Engineer: The target is the TonB C-terminal domain-containing protein from Bacteria, and the binder is a nanobody.
Target sequence: MFSDARYDAAYLHNPEPPYPPMSKKMRETGRVTLRVFVLASGSAGKVEIKNSSGFARLDESARTTVLEKWRFVPARRGNENVDAWVNLSVSFNLRS
Starting nanobody sequence: EVQLVESGGGLVQAGGSLRLSCVASGITVEDNPIAWYRQPPGNERDWVATIVGDVIIYADSVKGRFTVSRDNAKNTLYLQMNSLEPEDTATYYCWDYDSKIWGQGTLVTVSS

Predicted complex (target, then binder):
């Protein structure tokens, strides 16, 4: 039985990527889709941009935060943790 | 009925060490995402660490000083606290994410 890596559970305490201050000033918003190679240890080994938000500052904030700060429940094959890719999205929205 | 009981708190000098225990009943520590939190005097509860399966995650403020471990046979989590500083003074709690039950807490006081 295979199960995918998890990233969105509250108990992981994954921080939201910081909204870059210049992006707030310029009112840049969007959604970044990342392709993350999650190691059996629960760390991100590689993070690639699958779909850009359209703004490099937002993309880089998402990519580096996930690579450096996020932890995952790793994918499993049977009772073993395994390395696997997972896609995830990060949204940057301005609060009215 | 889920219960979490913390113990092992006390008074310790800065630089010292303490080991806290969290004994669970009504759930298994192996199967549930469980966290340590702490509440400094006059402040809100702060997350310290989470254990879920084989993954242990620490708040930045405690990385390298605190270690979580689990004894499945005793249904117990441990928090080994080393290199304690006065800012670690707090009541320490276990929290079970699934049942949303807190323990009663155990007070840790670190003197300078």
Structures and binding effects alike are computed here, judged by a model's interface score and not measured in a laboratory. Residues are counted in order along each chain.

Engineer: The first variant is Val52→Pro + Ile57→Lys, both in CDR2. What do the old residues do?

Analyst: Val52 of the binder rests against the target's Tyr11 and Val73, while Ile57 covers the target's Leu12 and Arg71. The double variant is far less likely to bind, by the model, so the starting design remains the incumbent. The prediction gives no trustworthy placement for either new residue, so new contacts can't be read. One likely factor is charge: Lys57 would put a positive side chain near the positive Arg71. The pair doesn't show which mutation does the harm.

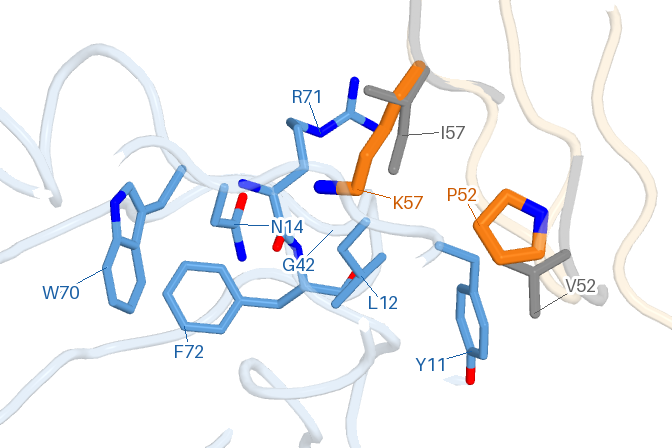
Close-up of Val52→Pro and Ile57→Lys laid onto the earlier design's pose, with old side chains gray, new ones orange, and target residues including Tyr11, Arg71 and Phe72 blue. Only one of the repeated predictions is pictured each time, with dashes for its possible hydrogen bonds; the text follows the consensus of the predictions, so the two can differ.

Engineer: Next is Gly53→Asn + Ile57→Trp, again in CDR2. What is there to replace?

Analyst: Gly53 has no steady contact with the target, and Ile57 still covers Leu12 and Arg71. This variant scores above the starting design by a plain margin and becomes the incumbent. Asn53 now lies against the target's Val73 and Arg76, and its backbone hydrogen-bonds to Arg76 and Asn81. Trp57 reaches Gly42, Ser43 and Arg71, and its side chain hydrogen-bonds to the backbone of Phe72. Trp47, in the framework, loses a hydrogen bond to His13 but gains contact with Arg71. A large aromatic side chain probably suits this stretch because it can cover more surface and still offer a polar group. The two mutations share the credit.

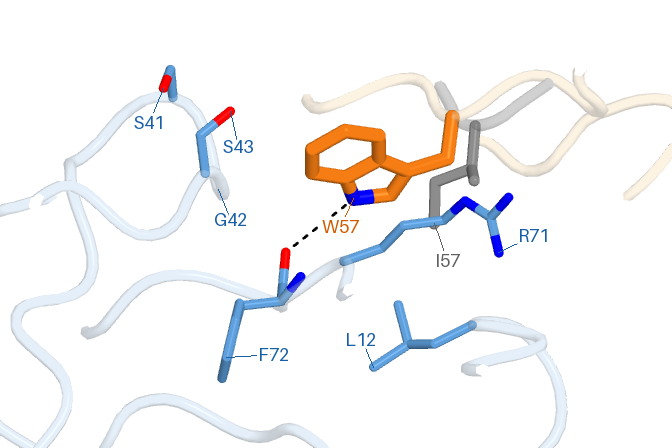
Close-up of Ile57→Trp, with target residues including Gly42, Ser43, Arg71 and Phe72.

Engineer: Now Asp54→Leu + Tyr58→Leu. Do those CDR2 residues matter much?

Analyst: In the incumbent, each has only a marginal contact: Asp54 with the target's Arg76, and Tyr58 with Arg71. Even so, the calculation strongly disfavors the pair, and the incumbent stays. Neither leucine is placed reliably. Leu54 removes a negative charge near a positive arginine, which may contribute, though Tyr58→Leu could be equally responsible.

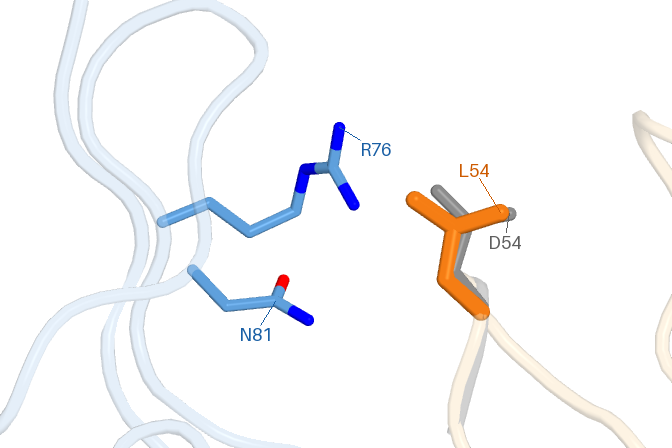
Close-up of Asp54→Leu, with the target's Arg76 and Asn81.

Engineer: A single mutation next, Val55→Ile. It adds just one carbon. What does Val55 touch?

Analyst: Val55, in CDR2, sits against the target's Ser41 and Pro74. The variant is computed to be highly unfavorable, and the incumbent holds. Nothing else changes, so this result belongs to Val55→Ile alone. The modelled pose is too uncertain to show new contacts. The likely reason is size: the space beside Ser41 and Pro74 may have no room for even a slightly larger side chain.

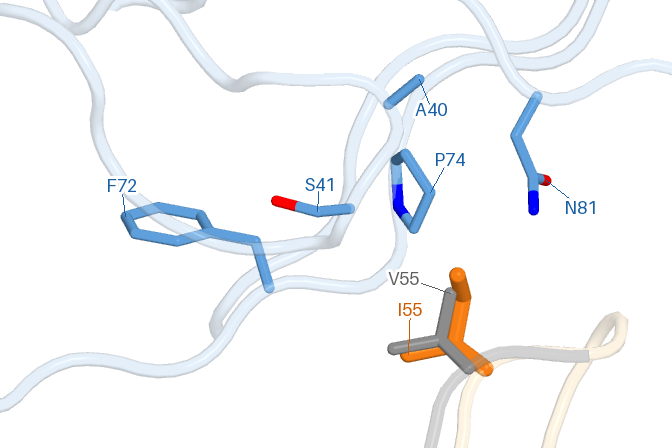
Close-up of Val55→Ile, with target residues including Ser41, Phe72 and Pro74.

Engineer: What about Asn53→Arg + Val55→Tyr?

Analyst: Asn53 contacts Val73 and Arg76 and makes its backbone hydrogen bonds to Arg76 and Asn81; Val55 has the Ser41 and Pro74 contacts. By the score, this variant is vastly inferior to the incumbent, which carries on. The model commits to no position for either residue. Arg53 would bring positive charge towards Arg76, and like charges repel, so that is a plausible cost. Tyr55 is also much larger than valine, and the pair can't separate the two effects.

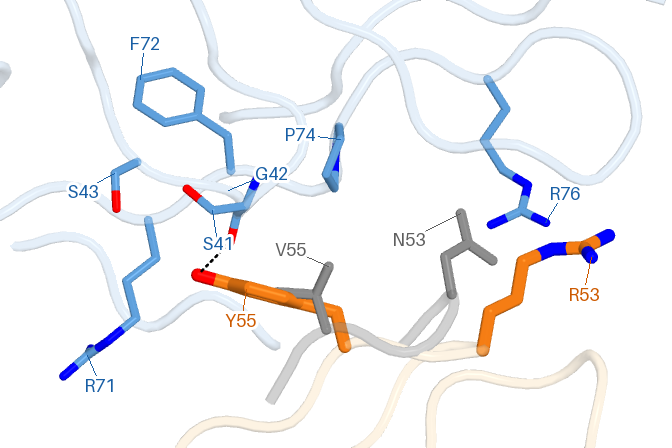
Close-up of Val55→Tyr and Asn53→Arg, with target residues including Ser41, Pro74 and Arg76.

Engineer: Then Thr50→Asp + Tyr97→Phe, one in CDR2 and one in CDR3?

Analyst: Both old residues meet the target's Tyr11. The Thr50 side chain also hydrogen-bonds to Tyr11's backbone, and Tyr97 touches Ala10 as well. The model rates this variant far less likely to bind, leaving the incumbent in place. No dependable contacts emerge. Asp50 would set a full charge against the ring of Tyr11, a probable penalty, but the part played by Phe97 remains unknown.

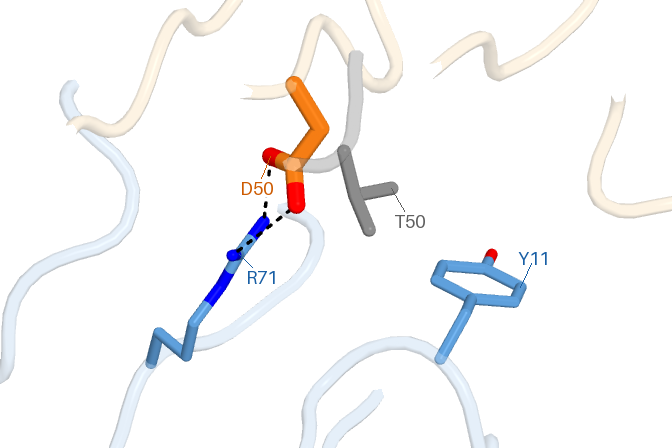
Close-up of Thr50→Asp, with the target's Tyr11 and Arg71.

Engineer: Asn53→Leu + Tyr97→Leu puts leucine at two positions. How does that go?

Analyst: Asn53 has its contacts with Val73 and Arg76 plus the backbone hydrogen bonds, and Tyr97 lies on Ala10 and Tyr11. The pair scores far below the incumbent, which is kept. Where the leucines would settle is unclear. Leu53 swaps a polar side chain for a greasy one beside charged Arg76, which may be a poor match, but blame can't be divided between the two.

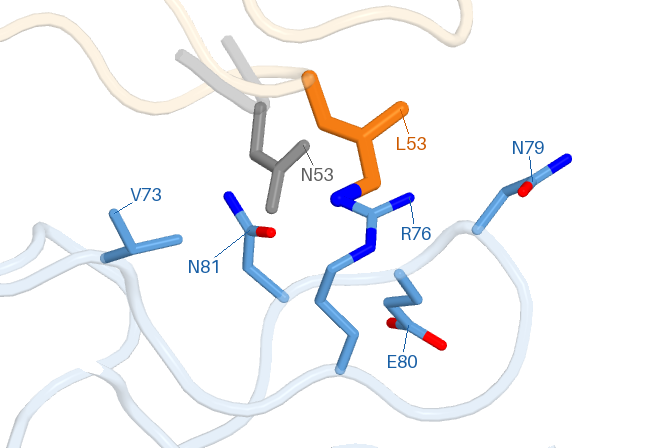
Close-up of Asn53→Leu, with target residues including Val73, Arg76 and Asn81.

Engineer: And Val52→Thr + Asp54→Ser, two modest changes in size?

Analyst: Val52 touches Tyr11 and Val73, while Asp54 has its slight contact with Arg76. The calculation heavily disfavors this variant, and the incumbent is unchanged. The new side chains can't be located with confidence. Threonine is close to valine in size but more polar, so it may suit the nonpolar surface of Val73 less well. Asp54→Ser could also contribute.

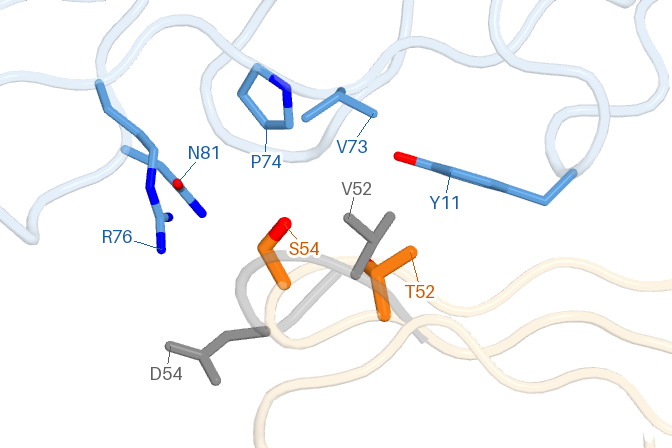
Close-up of Asp54→Ser and Val52→Thr, with target residues including Tyr11, Val73 and Arg76.

Engineer: Thr50→Val + Tyr97→Asp would give up a hydrogen bond and an aromatic ring. What happens?

Analyst: Thr50 contacts Tyr11 and hydrogen-bonds to its backbone; Tyr97 covers Ala10 and Tyr11. The variant is computed to be far more favorable than the incumbent and takes its place. Val50 and Asp97 both still touch Tyr11. A plausible reason is that nonpolar valine suits the ring of Tyr11, while aspartate takes up less room than tyrosine. Since the mutations arrive together, neither can claim the gain.

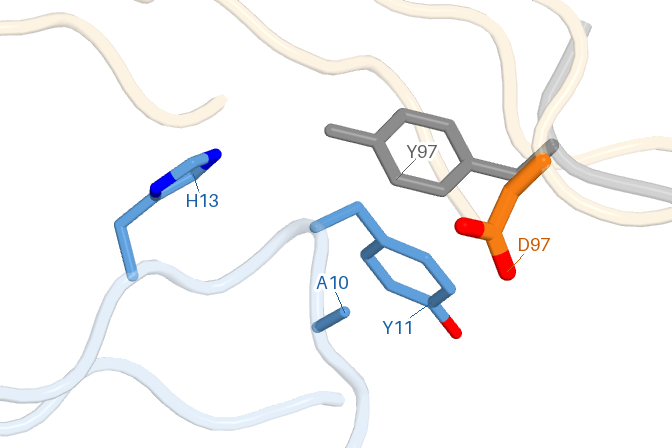
Close-up of Tyr97→Asp, with the target's Ala10, Tyr11 and His13.

Engineer: With Val50 and Asp97 now in the incumbent, consider Pro33→Gly + Val52→Leu.

Analyst: Pro33, in CDR1, leans on Tyr11, and Val52 touches Tyr11 and Val73. This variant is much less likely to bind, by the model, so the incumbent stays. The predicted pose is not firm enough to read. Gly33 has no side chain to offer Tyr11, and Leu52 is bulkier than valine; either could be the problem.

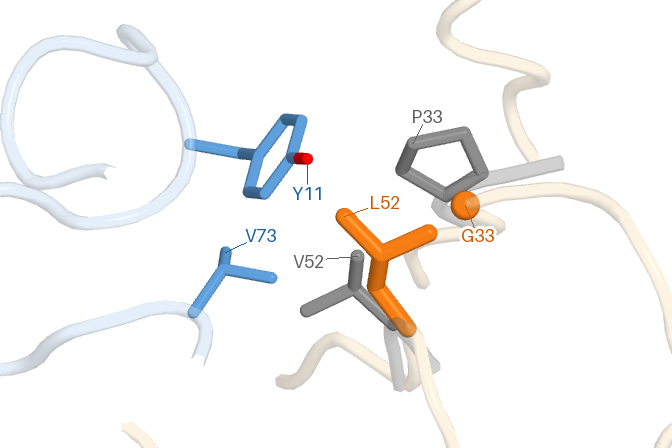
Close-up of Val52→Leu and Pro33→Gly, with the target's Tyr11 and Val73.

Engineer: Pro33→Val + Val55→His?

Analyst: The old proline rests on Tyr11, and the old valine on Ser41 and Pro74. By the score the variant is greatly inferior, and the incumbent is retained. Neither replacement has a reliable position. Histidine is larger and more polar than valine, so it probably fits badly at 55, though Val33 may also cost something.

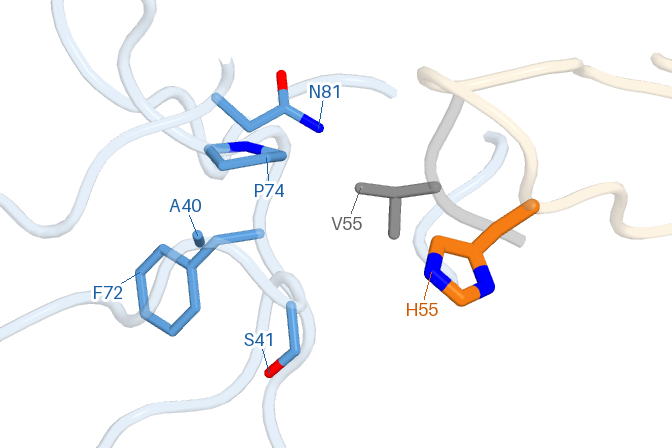
Close-up of Val55→His, with target residues including Ser41, Phe72 and Pro74.

Engineer: Next, Pro33→Ile + Asp97→Gly. Both positions face Tyr11, don't they?

Analyst: Yes, Pro33 and Asp97 each contact it. The variant scores level with the incumbent, so nothing is carried forward. Ile33 keeps the Tyr11 contact, Gly97 has no steady one, and Trp95 in CDR3 now meets Tyr11. The new Trp95 contact may offset what Gly97 gives up, but the pair could also hide one helpful and one harmful mutation.

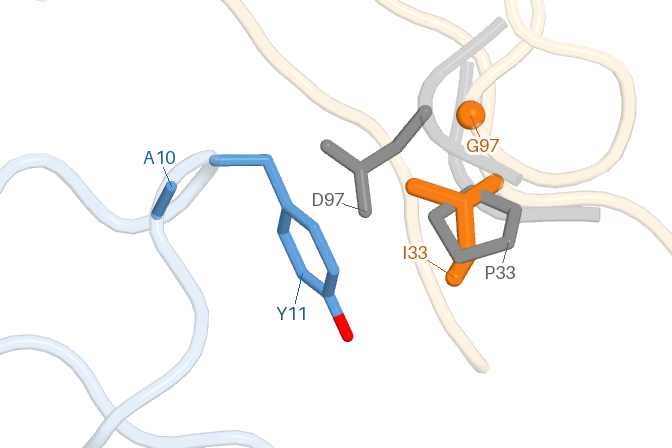
Close-up of Pro33→Ile and Asp97→Gly, with the target's Ala10 and Tyr11.

Engineer: What of Val55→Ser + Tyr58→Arg?

Analyst: Val55 sits by Ser41 and Pro74, and Tyr58 only grazes Arg71. The pair is strongly disfavored by the calculation; the incumbent stands. Its contacts are left unresolved. Arg58 would add positive charge near Arg71, a likely source of repulsion, while Ser55 is smaller and more polar than valine. Their separate effects are unknown.

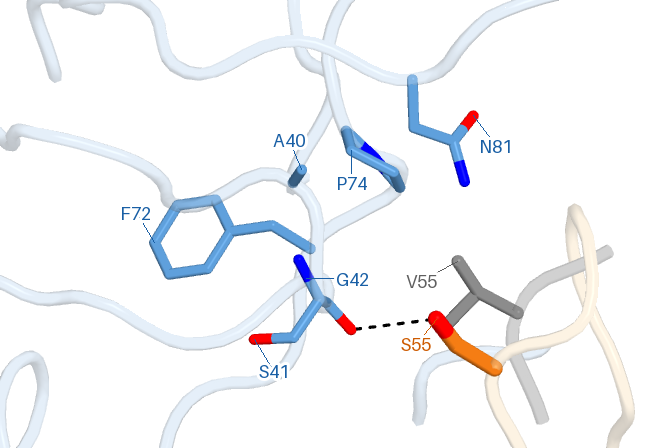
Close-up of Val55→Ser, with target residues including Ser41, Phe72 and Pro74.

Engineer: Asp54→Ser returns, this time with Asp97→Ser. What does Asp54 do now?

Analyst: In this incumbent it forms a salt bridge with the target's Arg76, and Asp97 touches Tyr11. The result is a tie, with no reason to replace the incumbent. Ser54 has no steady contact, Ser97 stays on Tyr11, and Trp95 gains contact with Tyr11. Losing the salt bridge may be balanced by that gain, but the pair can't prove it.

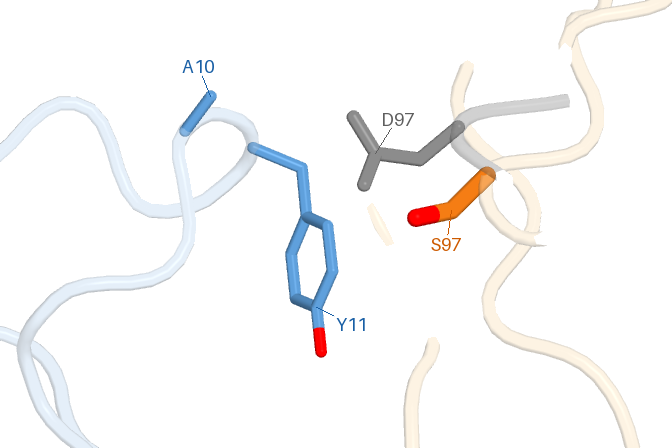
Close-up of Asp97→Ser, with the target's Ala10 and Tyr11.

Engineer: Pro33→Val + Val55→Thr?

Analyst: Pro33 contacts Tyr11; Val55 contacts Ser41 and Pro74. This variant falls far below the incumbent, which remains. Again, the new contacts can't be trusted. Threonine nearly matches valine in size, so its added polarity may be what hurts at 55, but Val33 is an equally open suspect.

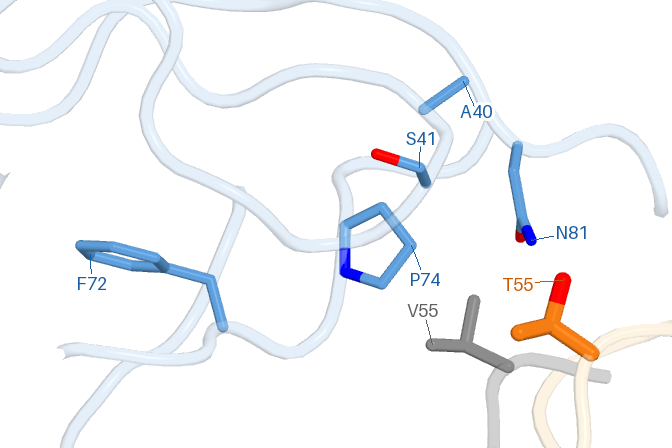
Close-up of Val55→Thr, with target residues including Ser41, Phe72 and Pro74.

Engineer: Val50→Phe is on its own. Would a ring suit Tyr11?

Analyst: Val50 already lies against Tyr11. The mutation is computed to be severely unfavorable, and the incumbent holds. Phe50 still touches Tyr11, so the listed contacts don't explain the drop. Phenylalanine's bulk is the likeliest reason.

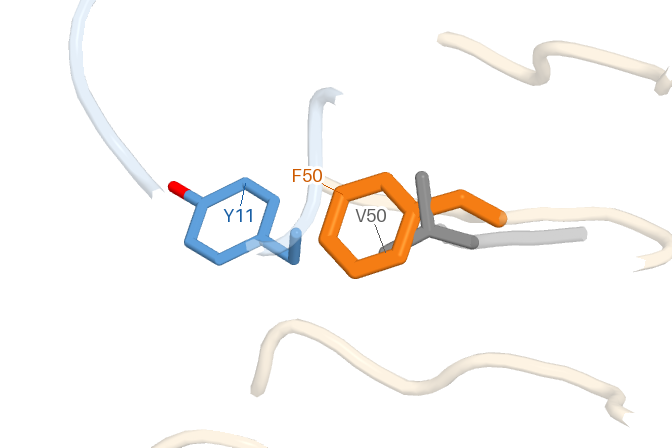
Close-up of Val50→Phe, with the target's Tyr11.

Engineer: Now Asp97→Gly by itself, with Pro33 left alone.

Analyst: Asp97 contacts Tyr11. The variant is superior by the score, a plain improvement, and becomes the incumbent. Gly97 has only a faint contact with Tyr11, while Trp95 now meets it. Removing the side chain and its charge may leave Tyr11 to the large aromatic Trp95. The same glycine only ties when Ile33 comes with it, which suggests that Pro33→Ile carries a cost.

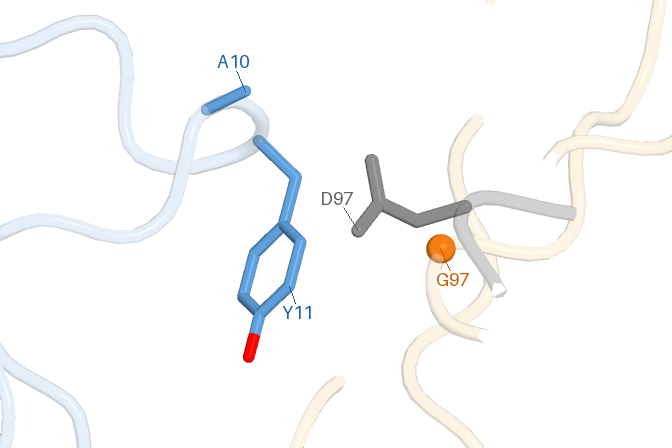
Close-up of Asp97→Gly, with the target's Ala10 and Tyr11.

Engineer: Pro33→Ser, also alone?

Analyst: Pro33 rests on Tyr11. The model finds this variant far less likely to bind, and the incumbent stays. Ser33 keeps that contact and even adds a hydrogen bond to Tyr11, so the contacts don't account for the loss. Perhaps a small polar residue is a poor substitute for nonpolar proline here.

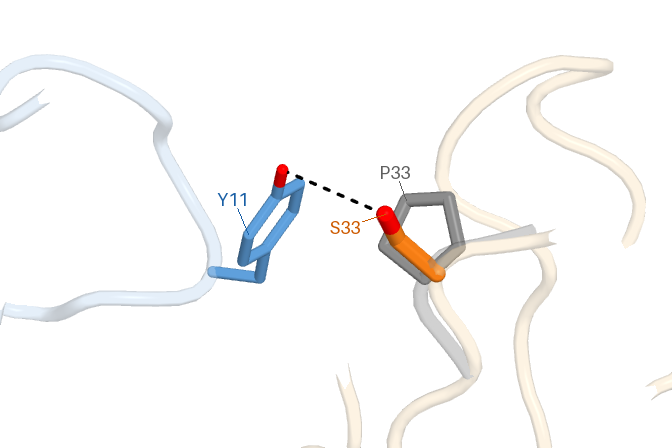
Close-up of Pro33→Ser, with the target's Tyr11.

Engineer: And Val50→Met?

Analyst: Val50 touches Tyr11, and so does Met50. Yet the variant scores far below the incumbent, which is kept. Trp57 loses its hydrogen bond to the backbone of Phe72. Methionine is longer than valine, so it may disturb the fit nearby.

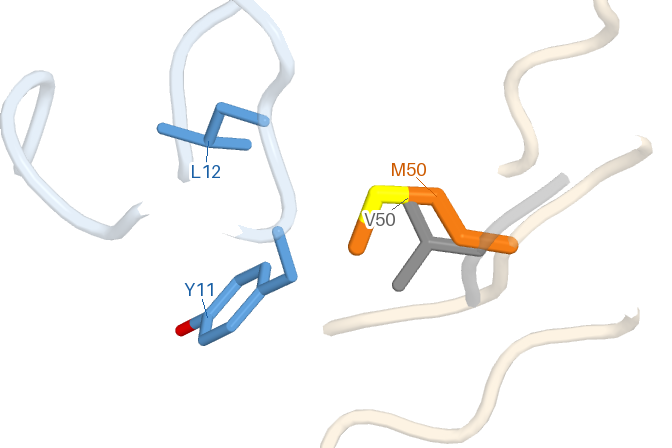
Close-up of Val50→Met, with the target's Tyr11 and Leu12.

Engineer: Which design comes out on top?

Analyst: The incumbent with Asn53, Trp57, Val50 and Gly97, which the calculation favors by a large margin over the starting design.
Final nanobody sequence: EVQLVESGGGLVQAGGSLRLSCVASGITVEDNPIAWYRQPPGNERDWVAVIVNDVIWYADSVKGRFTVSRDNAKNTLYLQMNSLEPEDTATYYCWDGDSKIWGQGTLVTVSS

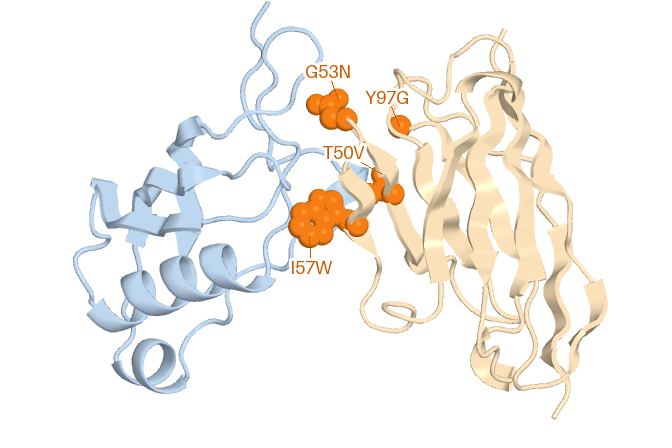
The whole final complex, with the target pale blue, the binder pale orange, and side chains that differ from the start shown as orange spheres.

Engineer: What does this target want from a binder?

Analyst: The predictions favor a compact, nonpolar group around the target's Tyr11. Position 50 wants valine: phenylalanine and methionine each fail alone, and aspartate fails in a pair. Position 33 favors proline; serine fails alone, and isoleucine appears to cost something. Valine is also the best choice seen at 52, although its replacements were tried only in pairs.

Position 55 wants valine beside Ser41 and Pro74. Isoleucine fails alone, and larger or more polar residues fail in pairs. At 97, small is favored: glycine beats aspartate directly, apparently leaving Tyr11 to Trp95.

Along the target's Arg71 to Arg76 stretch, Asn53 and Trp57 work well together, though their shares are unknown. Asp54 offers a salt bridge to Arg76, but one pair without it still ties, so its value is uncertain. Avoid adding positive charge near those arginines: Lys57, Arg53 and Arg58 all appear in heavily disfavored pairs, though none was tested alone. Finally, don't judge a mutation by its contacts alone. Ser33 gains a hydrogen bond and still scores far worse.